# Editing a nanobody against the ATP synthase epsilon chain

The starting design is a 113-residue nanobody (VHH) set against the ATP synthase epsilon chain from Eggerthellaceae. The target sequence may represent one domain of that protein.

Target: MPKYRCVVAVPDRELYAGEVDYASIPGASGDYGVMSGHAGFVSMNRTGILSLWLDPQGAEKRQFLISGGVAQVIDDCLSVLPRFGIALDAIDAKAVETEAGKLREKIEQHAEAGSEADEAALQLDRDALAWCEEQLKAVRA

Starting design: DVQLVESGGGLVQPGGSLRLSCAASESINPYDYMAWYRQGPGEQRELVAVIVSEKYKVYADSVKGRFTISRDNAKNMVYLLMSNLRPEDTAVYYCNRLEAEPWGQGTQVTVSS

Predicted starting complex, target first:
């Protein structure tokens, strides 16, 4: 089984770039696999685990929690471009819980103030909190 | 809410070029993926291009190599540069955040001799 090029990136940084044997991707319509020679596609991601196999048997893997965005195969290159993503082994549950607490307070203060000028900022905080909750869910599993 | 207004459509001959613009009423969240969609007569709306960042952009197979998506966050703008246009590219083009509603009015592109 030939290797193929894979990139995993979020808007502000690259999480992975290299060759892989296989990828398991959490698609909006269900999990799916990609091998070398896969037909071109664009697919929406759901929240779930992206697994990259670094050998043909999947004995060595890189795993990421991802949420949102798209995945694309074009010219035998897989790009997984989630809105949020983190390597599973990089999740620090205590740091995430602290951040979630801060976000809950910010959202509560915003609701009490009734500021319409900050609606975009409020939505960003809500999205970040949901992402924190997904990370905590993943580590408890 | 951020309002998004498409413009730049028109009538163009096959092989021609057009640049579509998408103006946002306020700052676009830099973590929101911006996208162009299109809908031809009697067809479903289809994804044309997504911009994740200046480095990472996604295109439908039918437009790869001919269309370029870009964004200018300082100006609250998203663009679609279309070149080597074909009659099959005739559609109403819409700009939106990926997976978002509602949709704007769009801008009509007509490719015909």
């Amino acid at each position: 089984m030939p290797k193929y090029r894979c990139v995993v990136a979020v808007p502000d940084r690259e999480l992975y770039a290299g060759e892989v044997d296989y990828a398991s991707i959490p698609g909006a319509s269900g999990d799916y696999g990609v091998m070398s020679g896969h037909a071109g596609f664009v697919s929406m991601n759901r929240t779930g685990i992206l697994s990259l196999w670094l050998d043909p048997q999947g004995a060595e893997k890189r795993q990421f929690l991802i949420s949102g965005g798209v995945a694309q195969v074009i010219d035998d290159c897989l790009s997984v471009l989630p809105r949020f993503g983190i390597a599973l082994d990089a999740i620090d549950a205590k740091a995430v819980e602290t951040e979630a607490g801060k976000l809950r307070e910010k959202i509560e203060q915003h609701a009490e103030a009734g500021s319409e000028a900050d609606e975009a900022a409020l939505q960003l905080d809500r999205d970040a909190l949901a992402w924190c909750e997904e990370q905590l869910k993943a580590v408890r599993a | 809410d951020v309002q998004l207004v498409e413009s730049g459509g028109g009538l163009v001959q096959p092989g021609g070029s057009l640049r579509l613009s998408c103006a946002a009423s306020e700052s676009i969240n830099p973590y929101d993926y911006m996208a162009w969609y299109r809908q031809g007569p009697g067809e479903q709306r289809e994804l044309v291009a997504v911009i994740v960042s200046e480095k990472y952009k996604v295109y439908a197979d039918s437009v790869k190599g001919r269309f370029t998506i870009s964004r200018d966050n300082a100006k609250n703008m998203v663009y679609l540069l279309m070149s080597n246009l074909r009659p099959e590219d005739t559609a109403v083009y819409y700009c939106n955040r990926l997976e978002a509603e509602p949709w704007g009015q769009g801008t009509q592109v007509t490719v015909s001799s």

All structures and binding outcomes here are computed from models, and none is measured. Numbering is sequential along each chain and follows no antibody scheme.

In CDR1, Y33 lies against target P11, G69, L81, P82 and R83, while Y31 touches target P11 and D12 and D32 pairs with target R83. CDR2 runs across the target's strands, with K55 and Y56 at target E14 and V58 and Y59 at target Q72. In CDR3, L98 and E99 meet target M44. Framework K64 reaches target I74 and D75.

Every edit is to the binder. Each variant is made from, and compared with, the best design so far, called the template.

## 1. D32T/Y59S/L98F

In the template, D32 forms a salt bridge with target R83, Y59 makes a backbone hydrogen bond to target Q72, and L98 rests on target M44, G69 and V70. With these edits in place, predicted binding falls sharply. No reliable pose emerges. Lost charge pairing or crowding by phenylalanine could contribute, but the edits cannot be separated.

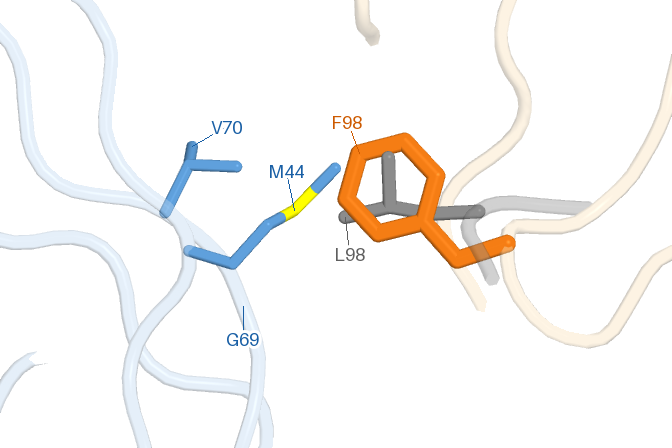
L98F, laid onto the earlier pose near target M44, G69 and V70, with the old side chain gray, the new one orange and target residues blue. Throughout, dashed lines are the polar contacts of just the one model drawn; the text follows the consensus of the predictions, so the two can differ.

## 2. Y33G/S53L/Y59F

Y33 covers its five target residues and hydrogen-bonds to the backbone of L81 and P82. S53 grazes target P11, and Y59 bonds to target Q72. The edits appear strongly detrimental to predicted binding. The pose is uncertain, plausibly because glycine removes the ring that makes the broadest contact.

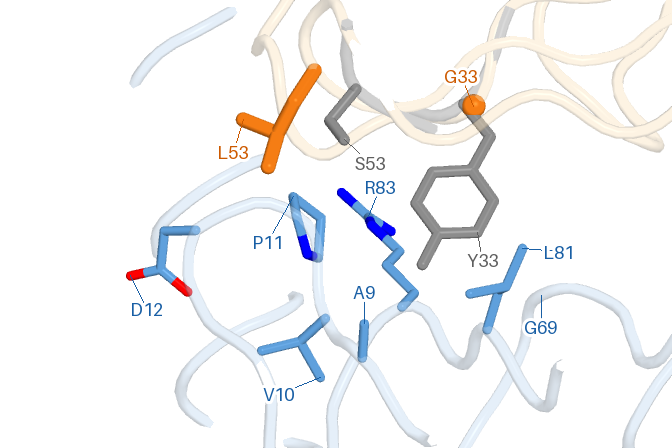
Y33G/S53L, laid onto the earlier pose near target P11, G69, L81 and R83.

## 3. P30M

P30 in CDR1 has no lasting target contact. Carrying P30M, the binder is predicted to bind like the template, which is kept. M30 reaches target P11 and D12, and binder V52 gains P11, but binder L98 loses target V70. These shifts may offset one another.

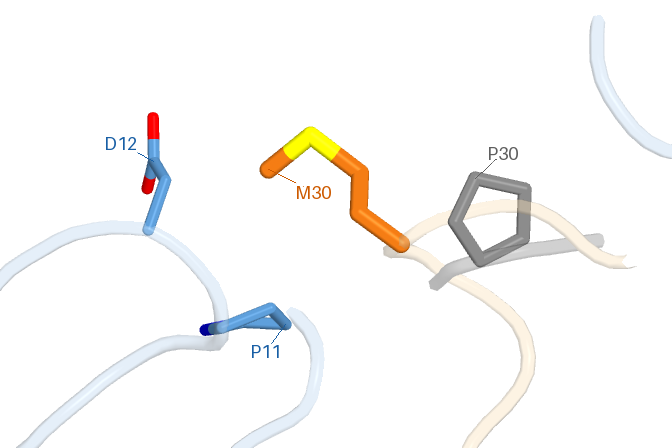
P30M with target P11 and D12.

## 4. N29D/D32Y/S53G

N29 brushes target R83 and L124, D32 pairs with R83, and S53 grazes target P11. With these edits in place, predicted binding falls. The model settles on no dependable pose, so contacts cannot explain the loss.

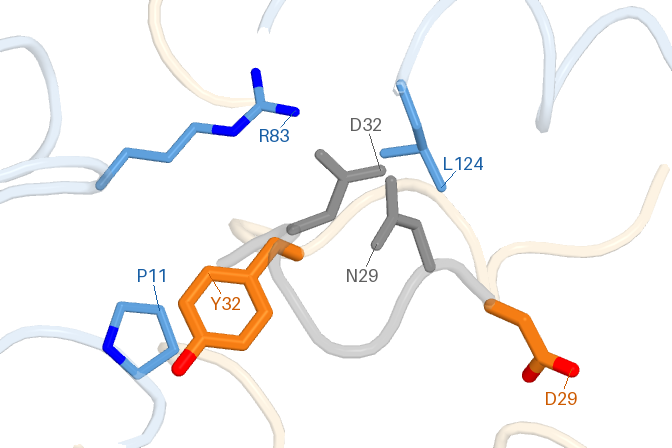
D32Y/N29D with target P11, R83 and L124.

## 5. Y33F/E99D/A100G

Y33 provides ring packing and hydrogen bonds to the target backbone. In CDR3, E99 touches target M44 and A100 has no steady partner. The edits appear beneficial to predicted binding, and this variant becomes the template.

F33 keeps all five neighbors without the hydrogen bonds, D99 still touches M44, and G100 makes no steady contact. The largely nonpolar patch seems not to need the hydroxyl, although the gain could equally come from CDR3.

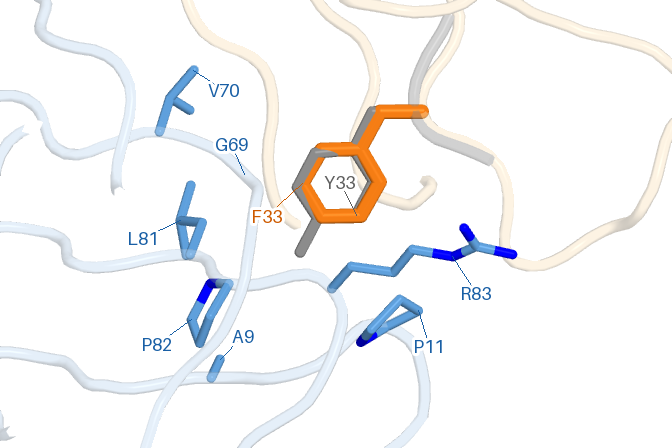
Y33F with target P11, G69, L81, P82 and R83.

## 6. D32L/Y56F/Y59F

D32 pairs with target R83, and Y59 bonds to target Q72. Y56 lies on target V7, A9 and L81 and hydrogen-bonds to E14. Carrying these edits, the binder is predicted to bind far worse than the template. No pose is well defined. Removing the polar groups that meet R83 and E14 is a possible cause.

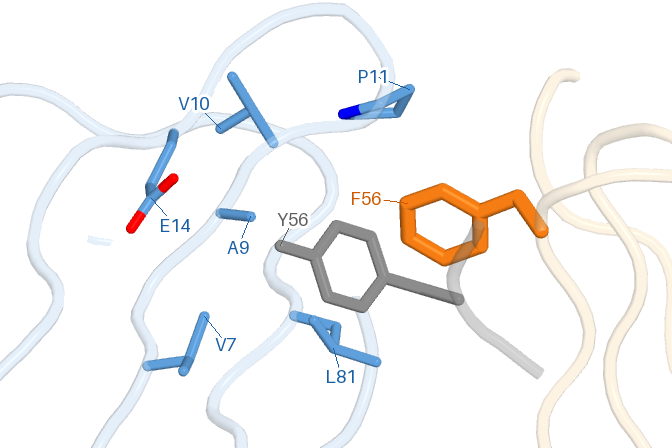
Y56F with target V7, A9, E14 and L81.

## 7. P30L/Y56R/K57R

P30 has no steady partner, Y56 spans target V7, A9, L81 and E14, and K57 only skims target Q72. With these edits in place, predicted binding rises, and all three enter the template.

L30 reaches target A120, A121 and L124, a helical patch suited to an aliphatic side chain. R56 forms a salt bridge with E14 and still lies on L81, while R57 holds no steady contact. Binder D32 trades target R83 for P11, Y31 leaves P11, and V52 leaves L81. The new helix contact and charge pair may outweigh these losses, though neither is tested alone.

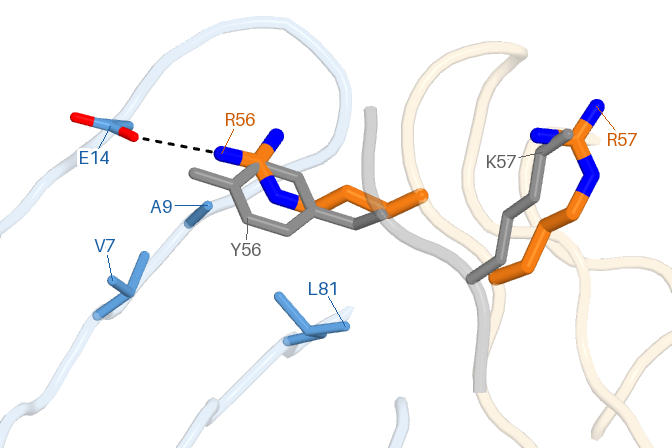
Y56R/K57R with target V7, A9, E14 and L81.

## 8. D32Y/Y59D/L98R

D32 now sits against target P11, Y59 bonds to target Q72, and L98 covers target M44, G69 and V70. The edits appear highly detrimental to predicted binding. The binder has no trustworthy placement. Arginine on the nonpolar patch under position 98 is one plausible liability.

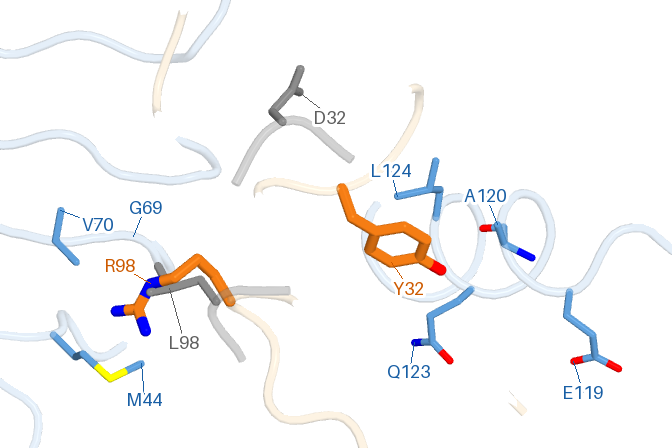
L98R/D32Y, laid onto the earlier pose near target M44, G69, V70, A120 and L124.

## 9. D32N/F33R/R56L

D32 touches target P11, F33 occupies the patch around target L81 and P82, and R56 pairs with target E14. Carrying these edits, the binder is predicted to bind much worse than the template. The pose is unresolved. Chemically, R33 would bring positive charge near target R83, and L56 cannot pair with E14.

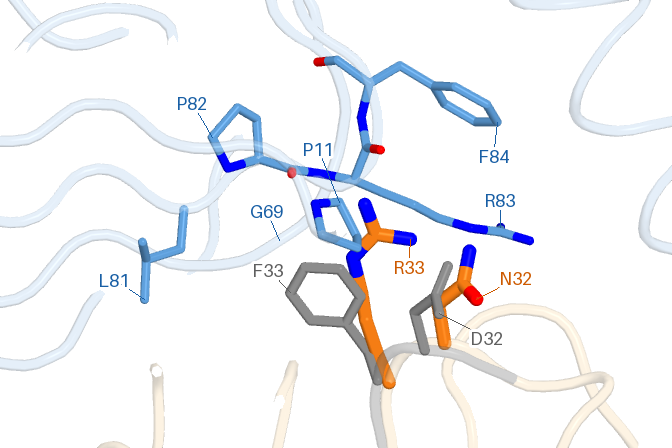
F33R/D32N, laid onto the earlier pose near target P11, L81, P82 and R83.

## 10. L30I/D32Y/V50A

L30 contacts target A120, A121 and L124, D32 touches target P11, and V50 in CDR2 grazes target V70. With these edits in place, predicted binding falls.

I30 retains only L124, Y32 stays on P11, and A50 has no steady contact. Binder V52 and S53 gain target L81 and P11, respectively. Thinner packing on the helix may contribute to the loss.

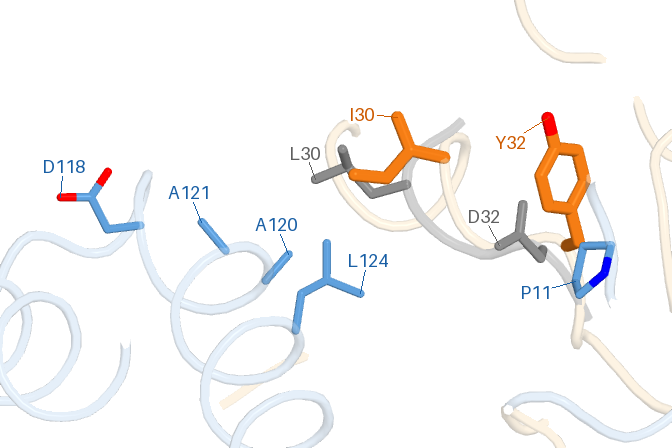
L30I/D32Y with target P11, A120, A121 and L124.

## 11. F33Y/R56F/V58L

F33 sits in its patch, R56 meets target E14 and L81, and V58 lies across target V42, V70 and Q72. The edits appear very detrimental to predicted binding. No convincing pose is found. Loss of the E14 partner or extra bulk at position 58 could be responsible.

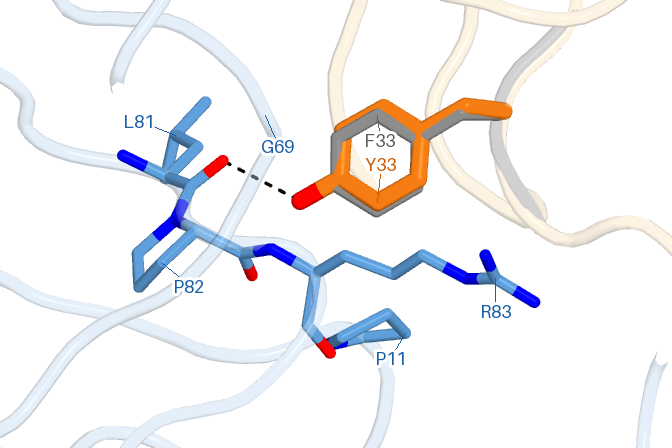
F33Y with target P11, G69, L81, P82 and R83.

## 12. F33Y/R97Q

F33 contacts target P11, G69, L81, P82 and R83, while R97 in CDR3 just reaches target Q123. Carrying both edits, the binder is predicted to bind far worse than the template.

Y33 keeps the packing and adds hydrogen bonds to the backbone of L81, P82 and R83, and Q97 has no steady contact. The contacts do not explain the drop. Burying the hydroxyl may cost more than its bonds repay, or R97 may support the loop.

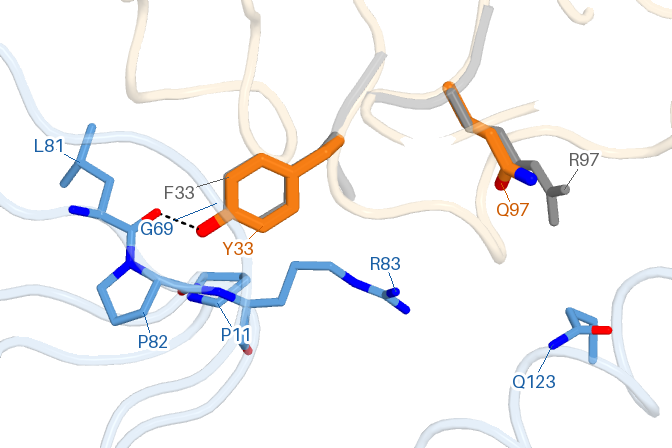
F33Y/R97Q with target P11, L81, P82, R83 and Q123.

## 13. N29S/D32N

N29 has no steady contact in this template, and D32 rests on target P11. With both edits in place, predicted binding rises, and both are carried forward.

S29 likewise has no steady partner, N32 stays on P11, and binder L30 loses target A120. No added contact accounts for the gain. With the R83 salt bridge already gone, a neutral amide may sit more easily beside proline than a carboxylate does.

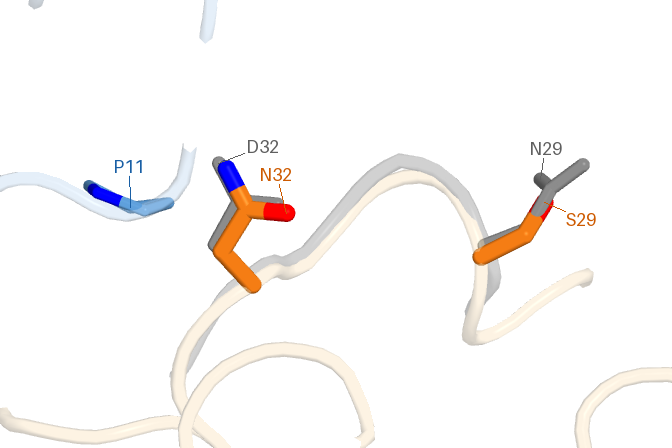
D32N/N29S with target P11.

## 14. V52A/S53N

In CDR2, V52 lies against target P11 and S53 grazes it. The pair appears strongly detrimental to predicted binding.

A52 loses its contact, and binder R56 loses the salt bridge with target E14. N53 hydrogen-bonds to the P11 backbone, and binder N32 gains packing and a hydrogen bond with target R83. The new polar contacts apparently do not make up for the losses.

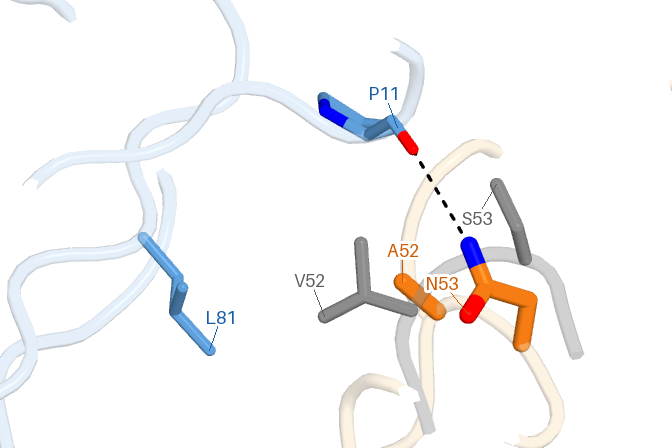
V52A/S53N with target P11 and L81.

## 15. L30I/N32D

L30 touches target L124, and N32 touches target P11. Carrying these edits, the binder is predicted to bind worse than the template.

I30 contacts target A120 instead, D32 remains on P11, and binder F33 loses P11. The result fits a preference for neutral asparagine at position 32. However, L30I also occurs in variant 10, so either edit may be at fault.

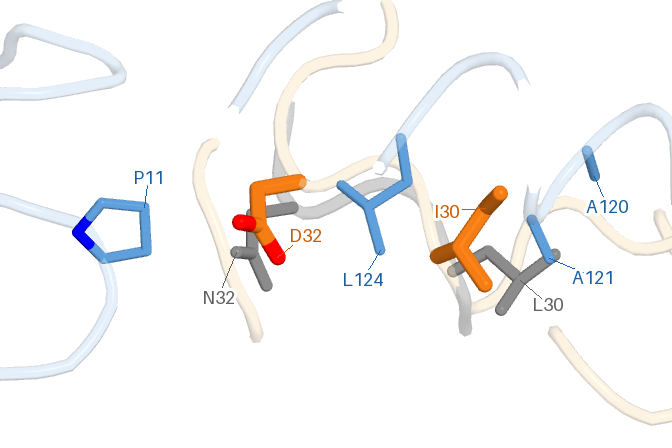
L30I/N32D with target P11, A120, A121 and L124.

## 16. R56E/Y59F

R56 pairs with target E14 and lies on L81, while Y59 makes its backbone bond to target Q72. With both edits in place, predicted binding falls steeply.

E56 holds no steady contact, F59 only brushes target V42 and Q72, and binder L30 regains target A120. Repulsion between E56 and target E14 probably loosens this stretch of CDR2.

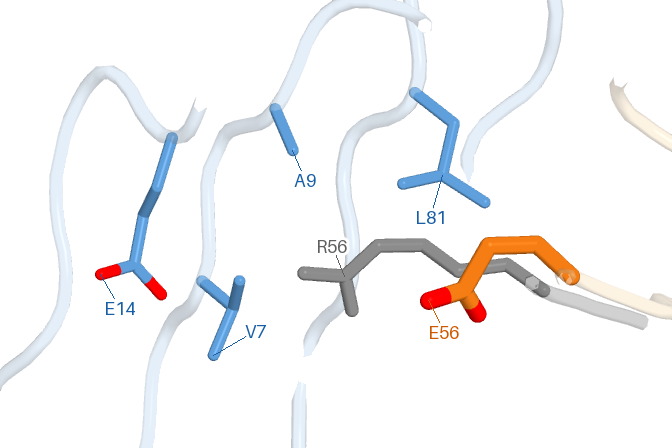
R56E with target V7, A9, E14 and L81.

## 17. V58A

V58 spans target V42, V70 and Q72. V58A appears beneficial to predicted binding and joins the template.

A58 touches only Q72, while binder V50 now packs against V70. This single edit suggests that a smaller side chain lets CDR2 settle more comfortably on the target's strands.

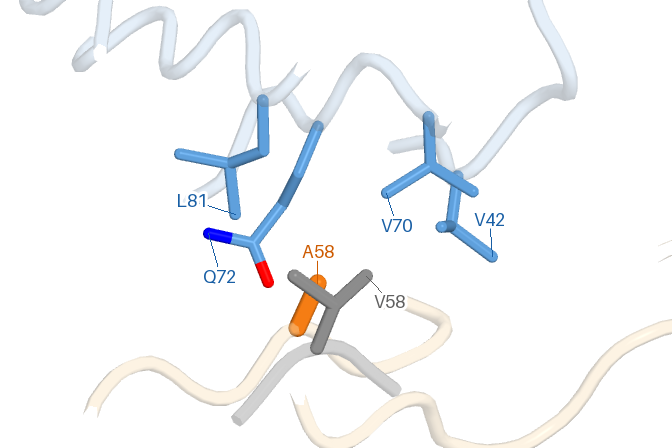
V58A with target V42, V70, Q72 and L81.

## 18. Y59F

Y59 makes a backbone hydrogen bond to target Q72. Carrying Y59F, the binder is predicted to bind like the template, which is kept.

F59 preserves the bond, as expected for one that does not use the hydroxyl. The losses in variants 2, 6 and 16 therefore more likely stem from their other edits.

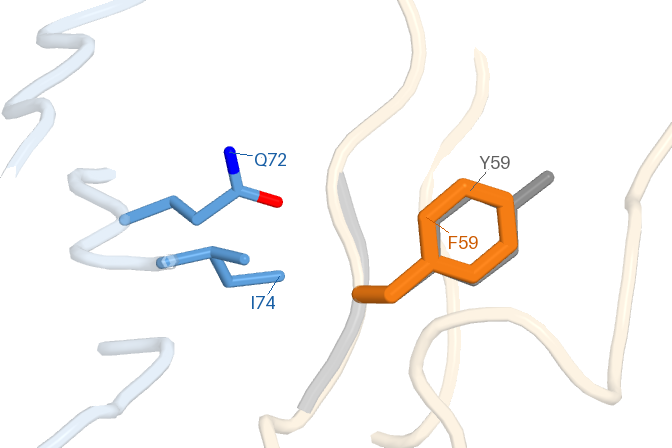
Y59F with target Q72 and I74.

## The resulting design

The best design is variant 17, which carries N29S/P30L/D32N/Y33F/Y56R/K57R/V58A/E99D/A100G. It is predicted to bind far better than the starting design, with a confidently modelled interface.

Final sequence: DVQLVESGGGLVQPGGSLRLSCAASESISLYNFMAWYRQGPGEQRELVAVIVSEKRRAYADSVKGRFTISRDNAKNMVYLLMSNLRPEDTAVYYCNRLDGEPWGQGTQVTVSS

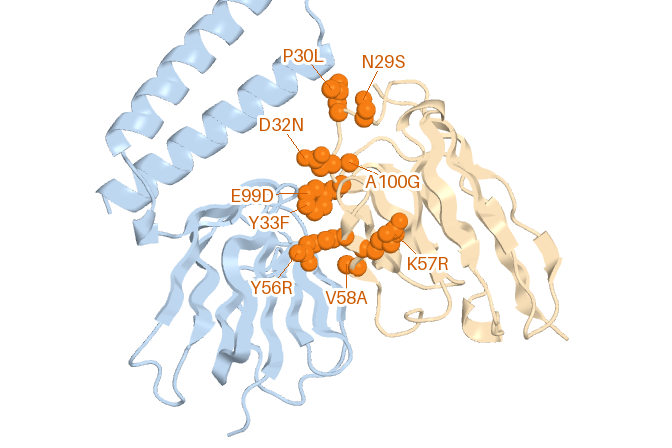
The final complex, with the target pale blue, the binder pale orange and side chains that differ from the start as orange spheres.

## What the predictions favor

The predictions favor a largely nonpolar interface. Binder F33 covers target P11, G69, L81, P82 and R83, L98 covers target M44, G69 and V70, and L30 reaches target L124. Binder V52 and a neutral N32 flank target P11. In the framework, Y37, L47, D61 and K64 touch target M44, V42, G40 and I74, respectively.

In CDR2, position 56 seems to want a side chain that can lie on target L81 and donate a hydrogen bond toward E14. Arginine suits this, although the final model shows it packing on A9 and L81 without the salt bridge. Position 58 favors alanine over valine, the only gain traced to a single edit. Position 59 binds target Q72 through the backbone and accepts tyrosine or phenylalanine.

The predictions disfavor variants that remove the ring at 33, put an acidic or purely nonpolar residue at 56, shrink V52, or replace L98 with phenylalanine or arginine. Isoleucine at 30 and a return to tyrosine at 33 also fare poorly. Each of these comes with other edits, so the individual cautions remain inferences.